Side-chain replacements in a minibinder against Sulfuricurvum cytochrome C

Target, cytochrome C from Sulfuricurvum: MGKRFLISAIAVLTLSTAASAAGQYDLKDNMLKLNTYMKTMQAGFIEGDKQKALHAAEALGVESEKLLGNEEMMRNKLPKDKAHKARIASTSAHLIADNVEIIKTSMDNVRRDTAQNAYLDIQRACMRCHNLVRDW

Starting binder, 83 residues: DDDDDEENERLYERVMRKFKREMRKKLEEEDLDEEDREEILELKVMRLRNRFRHLKDIAKKKHLSLKEMEELMEEFMEKIIKR

Computed backbone of the complex, before any changes:
Amino acid sequence: MGKRFLISAIAVLTLSTAASAAGQYDLKDNMLKLNTYMKTMQAGFIEGDKQKALHAAEALGVESEKLLGNEEMMRNKLPKDKAHKARIASTSAHLIADNVEIIKTSMDNVRRDTAQNAYLDIQRACMRCHNLVRDW
Amino acid sequence: DDDDDEENERLYERVMRKFKREMRKKLEEEDLDEEDREEILELKVMRLRNRFRHLKDIAKKKHLSLKEMEELMEEFMEKIIKR
């Protein structure tokens, strides 16, 4: 019954994961917020809803710069063995911010594919950073 | 139109070469391993490339001269190197 607790392993994992989870928990909440904005922005592009895409892009840029764009804060939030990747995270946030500006200025202008490509570059930046700071 | 595109691409390549050289020099001065330096460089190259593509769109709409484009590209390069 109580098989297994699995729970004795929990004590060891909890110690390791507690340190990672505390940093990753704050980071996780930020990432979930960013993911929500990414999904909303994609929906705006697909549905042809400019305001949905623009509002989501603006929110994404603001939220990504608050945490990801702050190298010292990211160094403190990342797991200890990944803290040295904080500069990559902040550089990724600046790339995201650049592309948000491009989306904002391209949506009503001549080139919608410019805005679409900027969204794809944001998505790529998110995935590249995840590959470096997460084991999965 | 084709002549403008060719001049714009020569400008882009010139600015990008200068940018990569200066960015590599700056990254080598920091305490970063080679893998991280290359990743940061690639991200910063993407930032400058995206700014150039966007600048081409603006230049058509606002009729910017090649000299004005060059000045803006140098400004983007300097900002991206710093941040």

The site is a mostly helical face of the target, running from Lys85, Arg87 and Ile88, past Thr91, His94, Leu95 and Asp98, to Ile102 and a loop at Asn109 to Arg111. Asp121 and Arg128 lie alongside. The binder meets it mainly with its second helix. Below, residues numbered above 83 are the target's, and the rest are the binder's unless stated otherwise.

All structures and binding effects here are computed, and only experiments could confirm them. Each variant is built on and compared with the baseline, the best design up to that point.

1. I40L + L43A + H54W. In the second helix, Ile40 rests on Arg87 and Ile88, Leu43 rests on Thr91, and His54 lies against Ile102 while hydrogen bonding to Thr105. The variant ranks much worse and is dropped. Leu40 adds a contact with Thr91 and Trp54 keeps the hydrogen bond, but Ala43 hardly reaches the target. Lost packing at 43 is a plausible cause, though added bulk at 54 or the new shape at 40 could also matter.

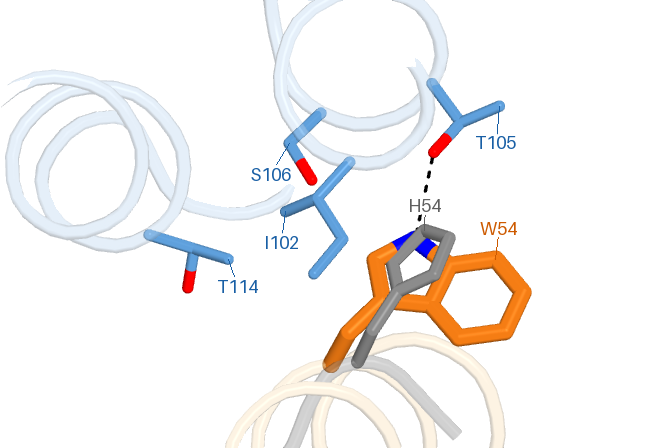
H54W near target Ile102, Thr105, Ser106 and Thr114, with the old side chain in gray, the new one in orange and target residues in blue. Throughout, dashed lines are the polar contacts of just the one model drawn; the text follows the consensus of the predictions, so the two can differ.

2. R83Q. The C-terminal Arg83 forms a salt bridge with target Glu65, and both touches and hydrogen bonds to His94. Predicted binding is essentially unchanged, so the baseline stays. Gln83 keeps only the packing on His94. The lost polar contacts seem to be worth little, perhaps because a chain end is mobile and exposed to water.

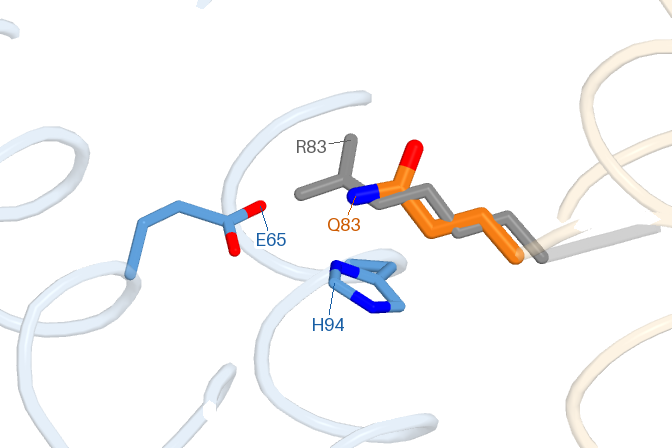
R83Q with target Glu65 and His94.

3. E39M + I40V + E68Q. Glu39 lies against Ile88 and Leu132 and pairs with Arg128, while Ile40 sits on Arg87 and Ile88. Glu68, in the third helix, has no lasting target contact. The predicted effect is positive, and this variant becomes the baseline. Met39 trades the salt bridge for packing on Arg128, the smaller Val40 only grazes the target, and Gln68 stays out of contact. Leu32 now reaches Arg87. Less bulk at 40 may let the binder settle more closely, but the three replacements cannot be separated here.

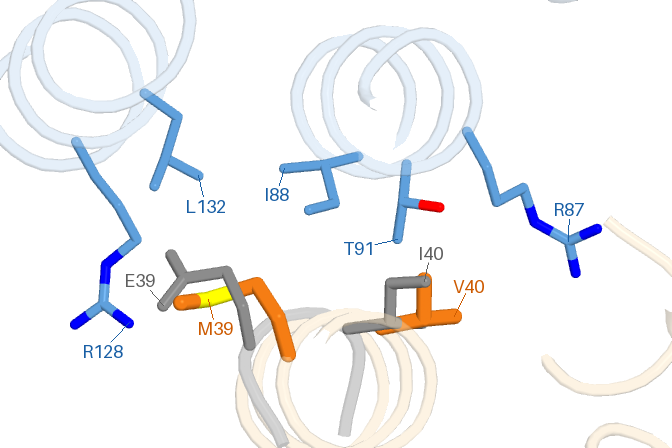
E39M and I40V with target Arg87, Ile88, Thr91, Arg128 and Leu132.

4. V40F. Val40 makes only glancing contact with Arg87, Ile88 and Thr91. The variant is expected to be a much weaker binder, and valine stays. Phe40 does press on Arg87 and Thr91, but Leu32 loses Arg87 and Arg47 loses its packing on Asp98. The ring probably takes more room than is available and shifts its neighbours.

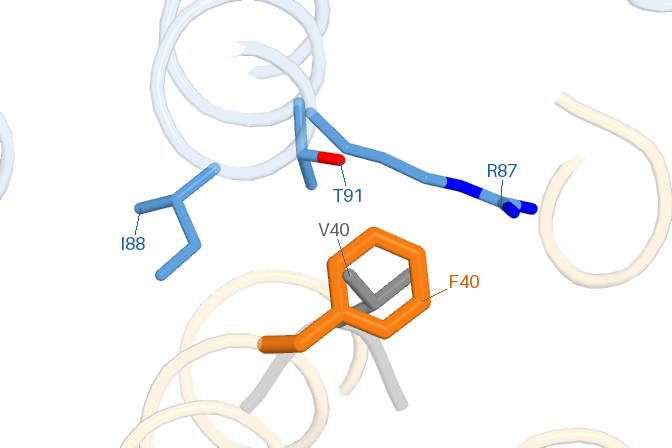
V40F with target Arg87, Ile88 and Thr91.

5. L27N + L32F + K61R. Leu27 in the first helix brushes Arg87, Leu32 in the following loop lies against it, and Lys61 skims Asn109 and Val110. The combination ranks worse and is set aside. Asn27 has no lasting contact, Phe32 still meets Arg87, and Arg61 only skims Asn109. Arg47 again loses its packing on Asp98. These small shifts do not clearly explain the result.

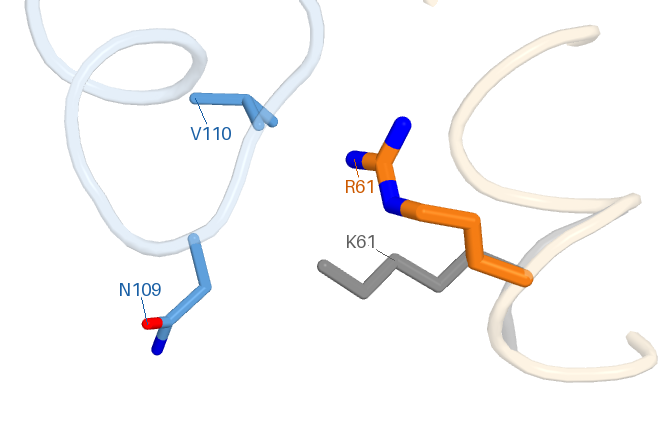
K61R with target Asn109 and Val110.

6. N50W. Asn50, midway along the second helix, hydrogen bonds to Asn99 and Asp121. Predicted binding is sharply reduced, and the replacement is discarded. Trp50 lies against Asn117 and Asp121 and keeps a hydrogen bond to the latter. However, Asp36 loses its packing on Ile88, and Arg47 and Arg51 lose theirs on Asp98. Losses this widespread suggest that the indole props the helix away from the target.

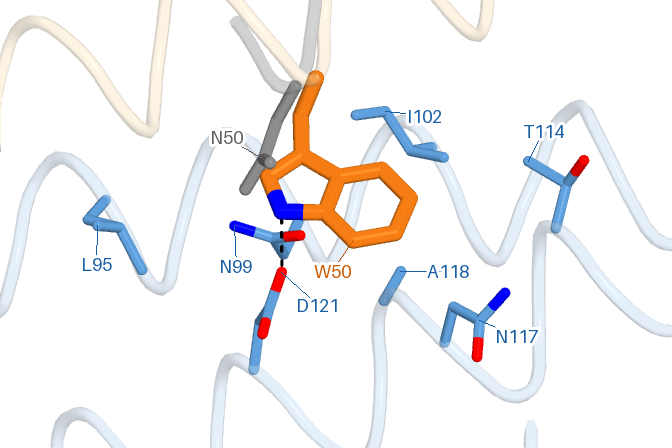
N50W with target Leu95, Asn99, Ile102, Asn117 and Asp121.

7. R83L. In this baseline, Arg83 pairs with target Glu65, touches His94 and shares a backbone hydrogen bond with it. The variant ranks about the same and is not adopted. Leu83 retains only the packing on His94. With glutamine and leucine both tolerated, the terminal charge appears dispensable.

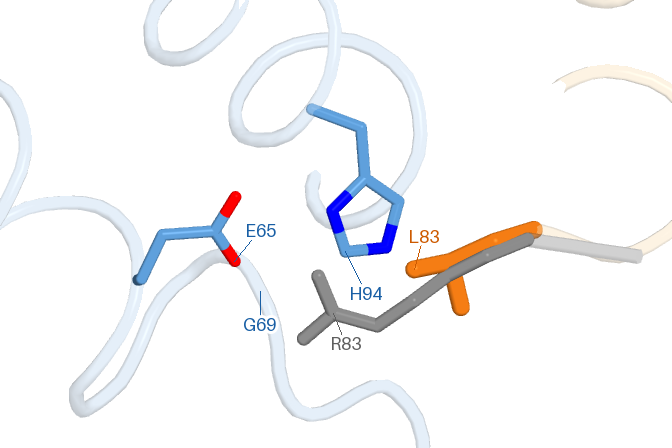
R83L with target Glu65, Gly69 and His94.

8. N50G. The side chain of Asn50 holds hydrogen bonds to Asn99 and Asp121. Predicted binding is improved, and Gly50 enters the baseline. Both bonds disappear and glycine scarcely touches Ile102, but Met46 gains contacts with Asp121 and Arg124. Glycine usually destabilizes a helix, yet here removing the side chain may allow a closer approach. Together with the tryptophan result, this suggests that space matters more at 50 than hydrogen bonding.

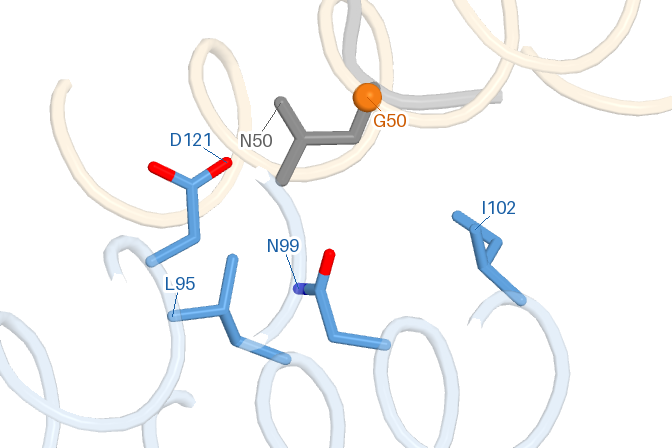
N50G with target Leu95, Asn99, Ile102 and Asp121.

9. L43D + R53I + D57E. Leu43 sits on Thr91, and Arg53 grazes Asn117 and Asp121. Asp57 touches Val110, pairs with Arg111 and hydrogen bonds to Thr114. The predicted effect is strongly negative, so the baseline holds. Asp43 gains a salt bridge with Arg128, Ile53 makes no lasting contact, and Glu57 keeps both polar links. Asp36 and Lys44 lose packing. Stripping water from a carboxylate at 43 may cost more than the bridge returns, though that replacement is not tested alone.

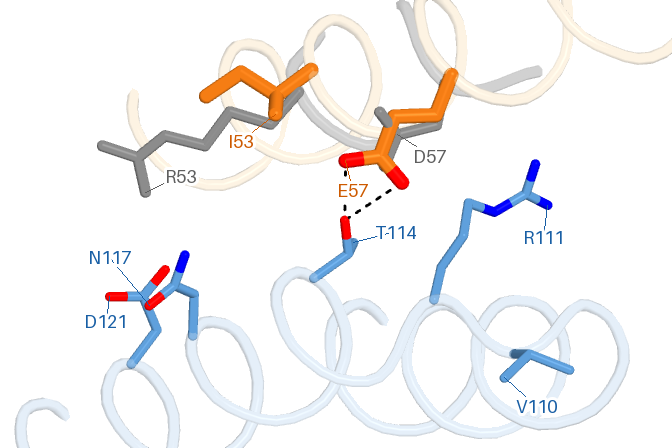
D57E and R53I with target Val110, Arg111, Thr114, Asn117 and Asp121.

10. D36M + R51K + R83H. Asp36 pairs with Lys85 and touches Ile88, Arg51 bridges to both Asp98 and Glu101, and Arg83 pairs with target Glu65. Predicted binding is weaker, and none of the three is kept. Met36 lies against His84, Lys85 and Ile88, Lys51 merely touches Asp98, and His83 hydrogen bonds to His94. All the salt bridges of these positions are gone. Since Arg83 has been replaceable, the losses at 36 and 51 are the likelier causes.

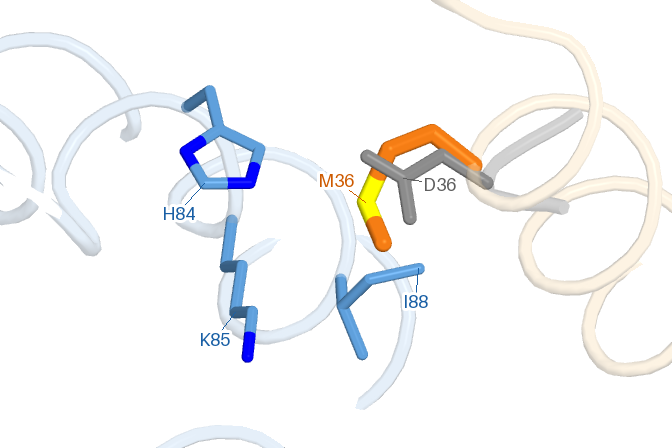
D36M with target His84, Lys85 and Ile88.

11. M39E + K61E + L66D. Met39 now rests on Ile88 alone, Lys61 hydrogen bonds to the backbone of Asn109, and Leu66 in the third helix has no steady contact. The predicted effect is neutral, leaving the baseline in place. Glu39 touches Ile88 and Leu132 and pairs with Arg128, Glu61 pairs with Arg111, and Asp66 stays clear of the target. The new bridges bring no net gain, possibly because they are exposed or offset by lost contacts.

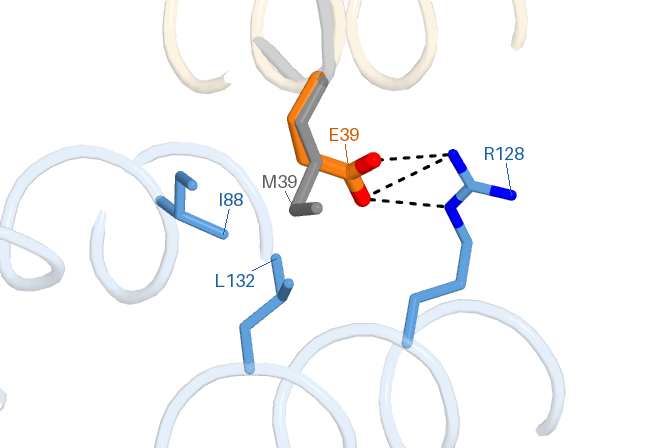
M39E with target Ile88, Arg128 and Leu132.

12. M39E. This time the only replacement is at Met39, which lies against Ile88. The variant ranks level with the baseline, and methionine stays. Glu39 again touches Ile88 and Leu132 and bridges to Arg128. Either long side chain seems to serve, which suggests that the gain in variant 3 owes more to I40V or E68Q. Of those two positions, only 40 is at the interface.

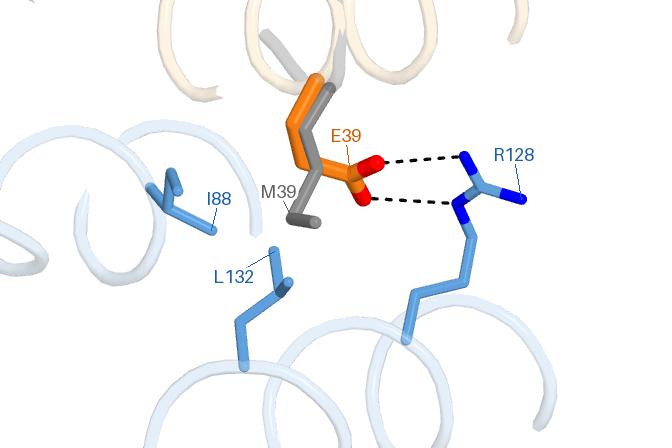
M39E with target Ile88, Arg128 and Leu132.

13. L43I + R47K + R83Q. Leu43 touches Thr91, Arg47 lies across His94 and Leu95 while pairing with Asp98, and Arg83 pairs with target Glu65. Despite the conservative chemistry, the variant ranks far worse and is dropped. Ile43 touches Thr91, Leu95 and Arg128, Lys47 keeps the Asp98 bridge, and Gln83 touches only His94. Elsewhere, Arg51 loses Glu101 and Lys61 loses Asn109. R83Q was neutral on an earlier baseline, so the cause probably lies at 43 or 47, perhaps in the fit of the β-branched isoleucine.

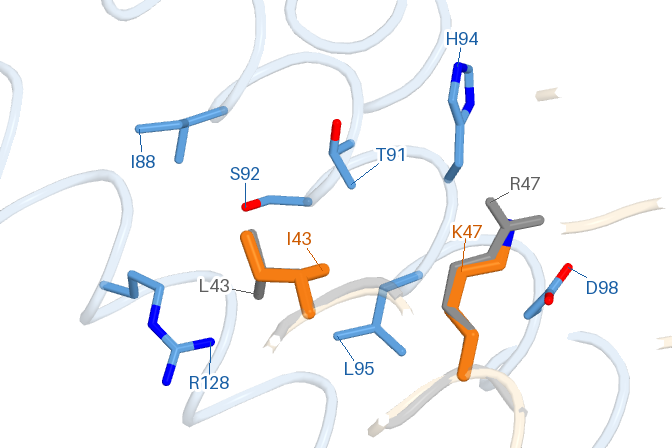
L43I and R47K with target Thr91, His94, Leu95, Asp98 and Arg128.

14. L32F + R47E + D57V. Leu32 touches Arg87, Arg47 pairs with Asp98, and Asp57 has polar links to Arg111 and Thr114. A much weaker binder is expected, and the baseline is retained. Phe32 still meets Arg87, but Glu47 puts a negative charge beside Asp98 and Val57 only packs on Arg111. Arg51 also loses Glu101. Repulsion at 47 and the missing links at 57 are both plausible contributors.

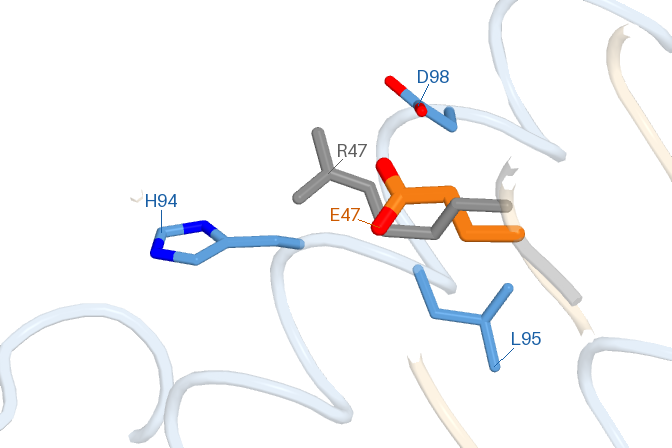
R47E with target His94, Leu95 and Asp98.

15. L32W + D36Q + L43N. Leu32 lies on Arg87, Asp36 pairs with Lys85 and touches Ile88, and Leu43 sits on Thr91. Predicted binding is reduced, so these replacements are left behind. Trp32 spreads over Arg87 and Ile88, Gln36 loses Lys85, and Asn43 hydrogen bonds to Thr91 and touches Leu95. The new contacts may not make up for losing a salt bridge and a hydrophobic side chain.

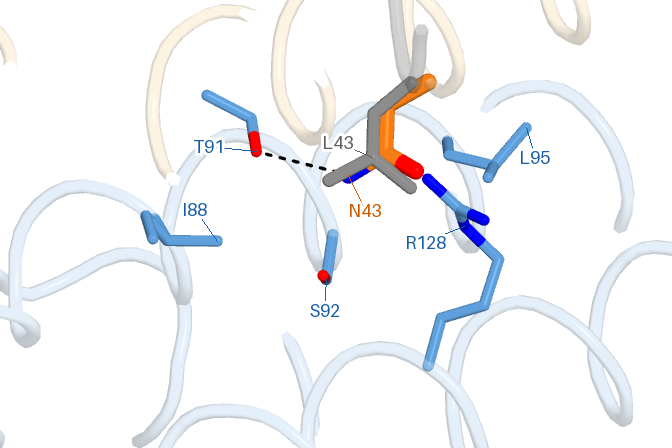
L43N with target Ile88, Thr91, Ser92, Leu95 and Arg128.

16. R47I. Arg47 covers His94 and Leu95 and forms a salt bridge with Asp98. Predicted binding is about unchanged, and arginine remains. Ile47 packs on all three residues without the bridge. Nonpolar contact can apparently stand in for the charge, so the Glu47 result is unlikely to reflect the missing bridge alone.

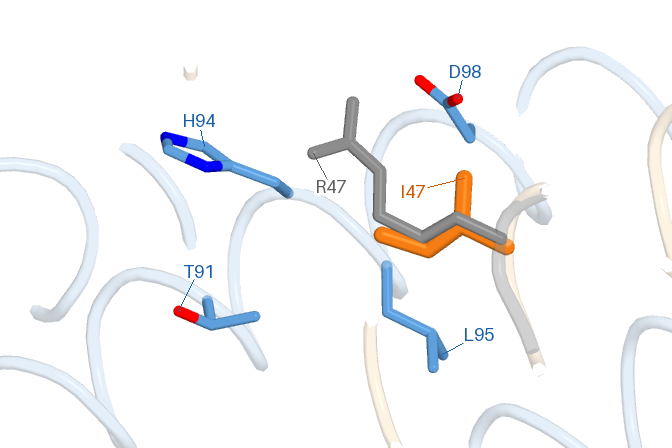
R47I with target Thr91, His94, Leu95 and Asp98.

17. M39F + R47H + R83H. Met39 rests on Ile88, Arg47 spans His94, Leu95 and Asp98, and Arg83 pairs with target Glu65. The predicted effect is large and negative, and the variant is not kept. Phe39 touches Ile88 and Arg128, His47 hydrogen bonds to Asp98 but leaves His94, and His83 makes a backbone hydrogen bond with Arg87. Arg51 loses Glu101 and its packing on Asp98. Rigid rings at 39 or 47 may disturb the fit, though no single replacement can be blamed.

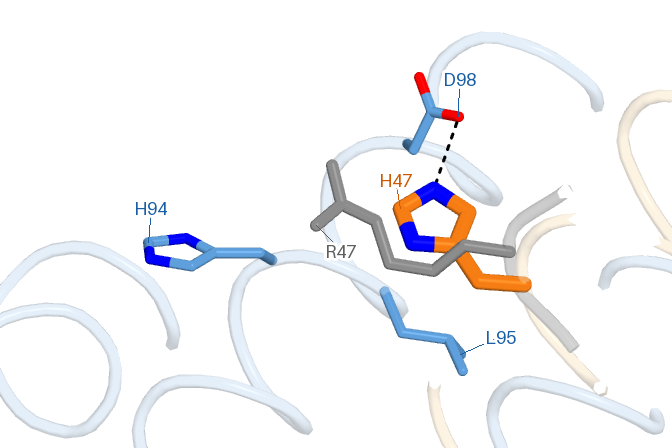
R47H with target His94, Leu95 and Asp98.

The best design overall is variant 8, which carries E39M + I40V + N50G + E68Q. It ranks better than the start, and its interface is predicted with confidence.

Final binder: DDDDDEENERLYERVMRKFKREMRKKLEEEDLDEEDREMVLELKVMRLRGRFRHLKDIAKKKHLSLKQMEELMEEFMEKIIKR

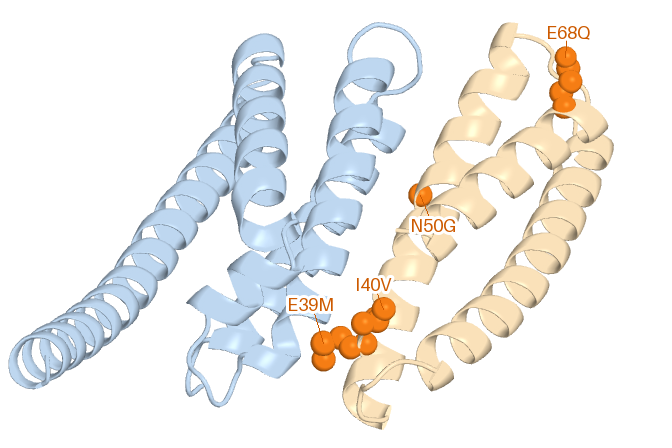
The final complex, with the target in pale blue, the binder in pale orange and side chains that differ from the start as orange spheres.

Against this target, the predictions favor a helix that can lie close along the site. The clearest preference is for glycine at binder position 50, facing Asn99 and Asp121, and a modest side chain such as valine suits position 40. Large aromatics should be avoided at both, as each alone sharply weakens predicted binding.

The middle of the interface rests on Leu43 against Thr91, Met46 against Leu95, and position 47 across His94 and Leu95. Every variant that replaces Leu43 ranks worse, although always alongside other changes. Position 47 accepts arginine or isoleucine, while an acid beside Asp98 is best avoided.

Around this core, the favored design matches the target's charges: Asp36 with Lys85, Arg51 with Asp98 and Glu101, and Asp57 with Arg111. Support for these pairs comes only from combined replacements, and the pairs of Glu30 with Arg87 and Glu42 with Arg128 are untested. Position 39 takes methionine or glutamate, and position 83 takes arginine, glutamine or leucine. Extra salt bridges bring no evident predicted gain, so a close, uncrowded fit comes first.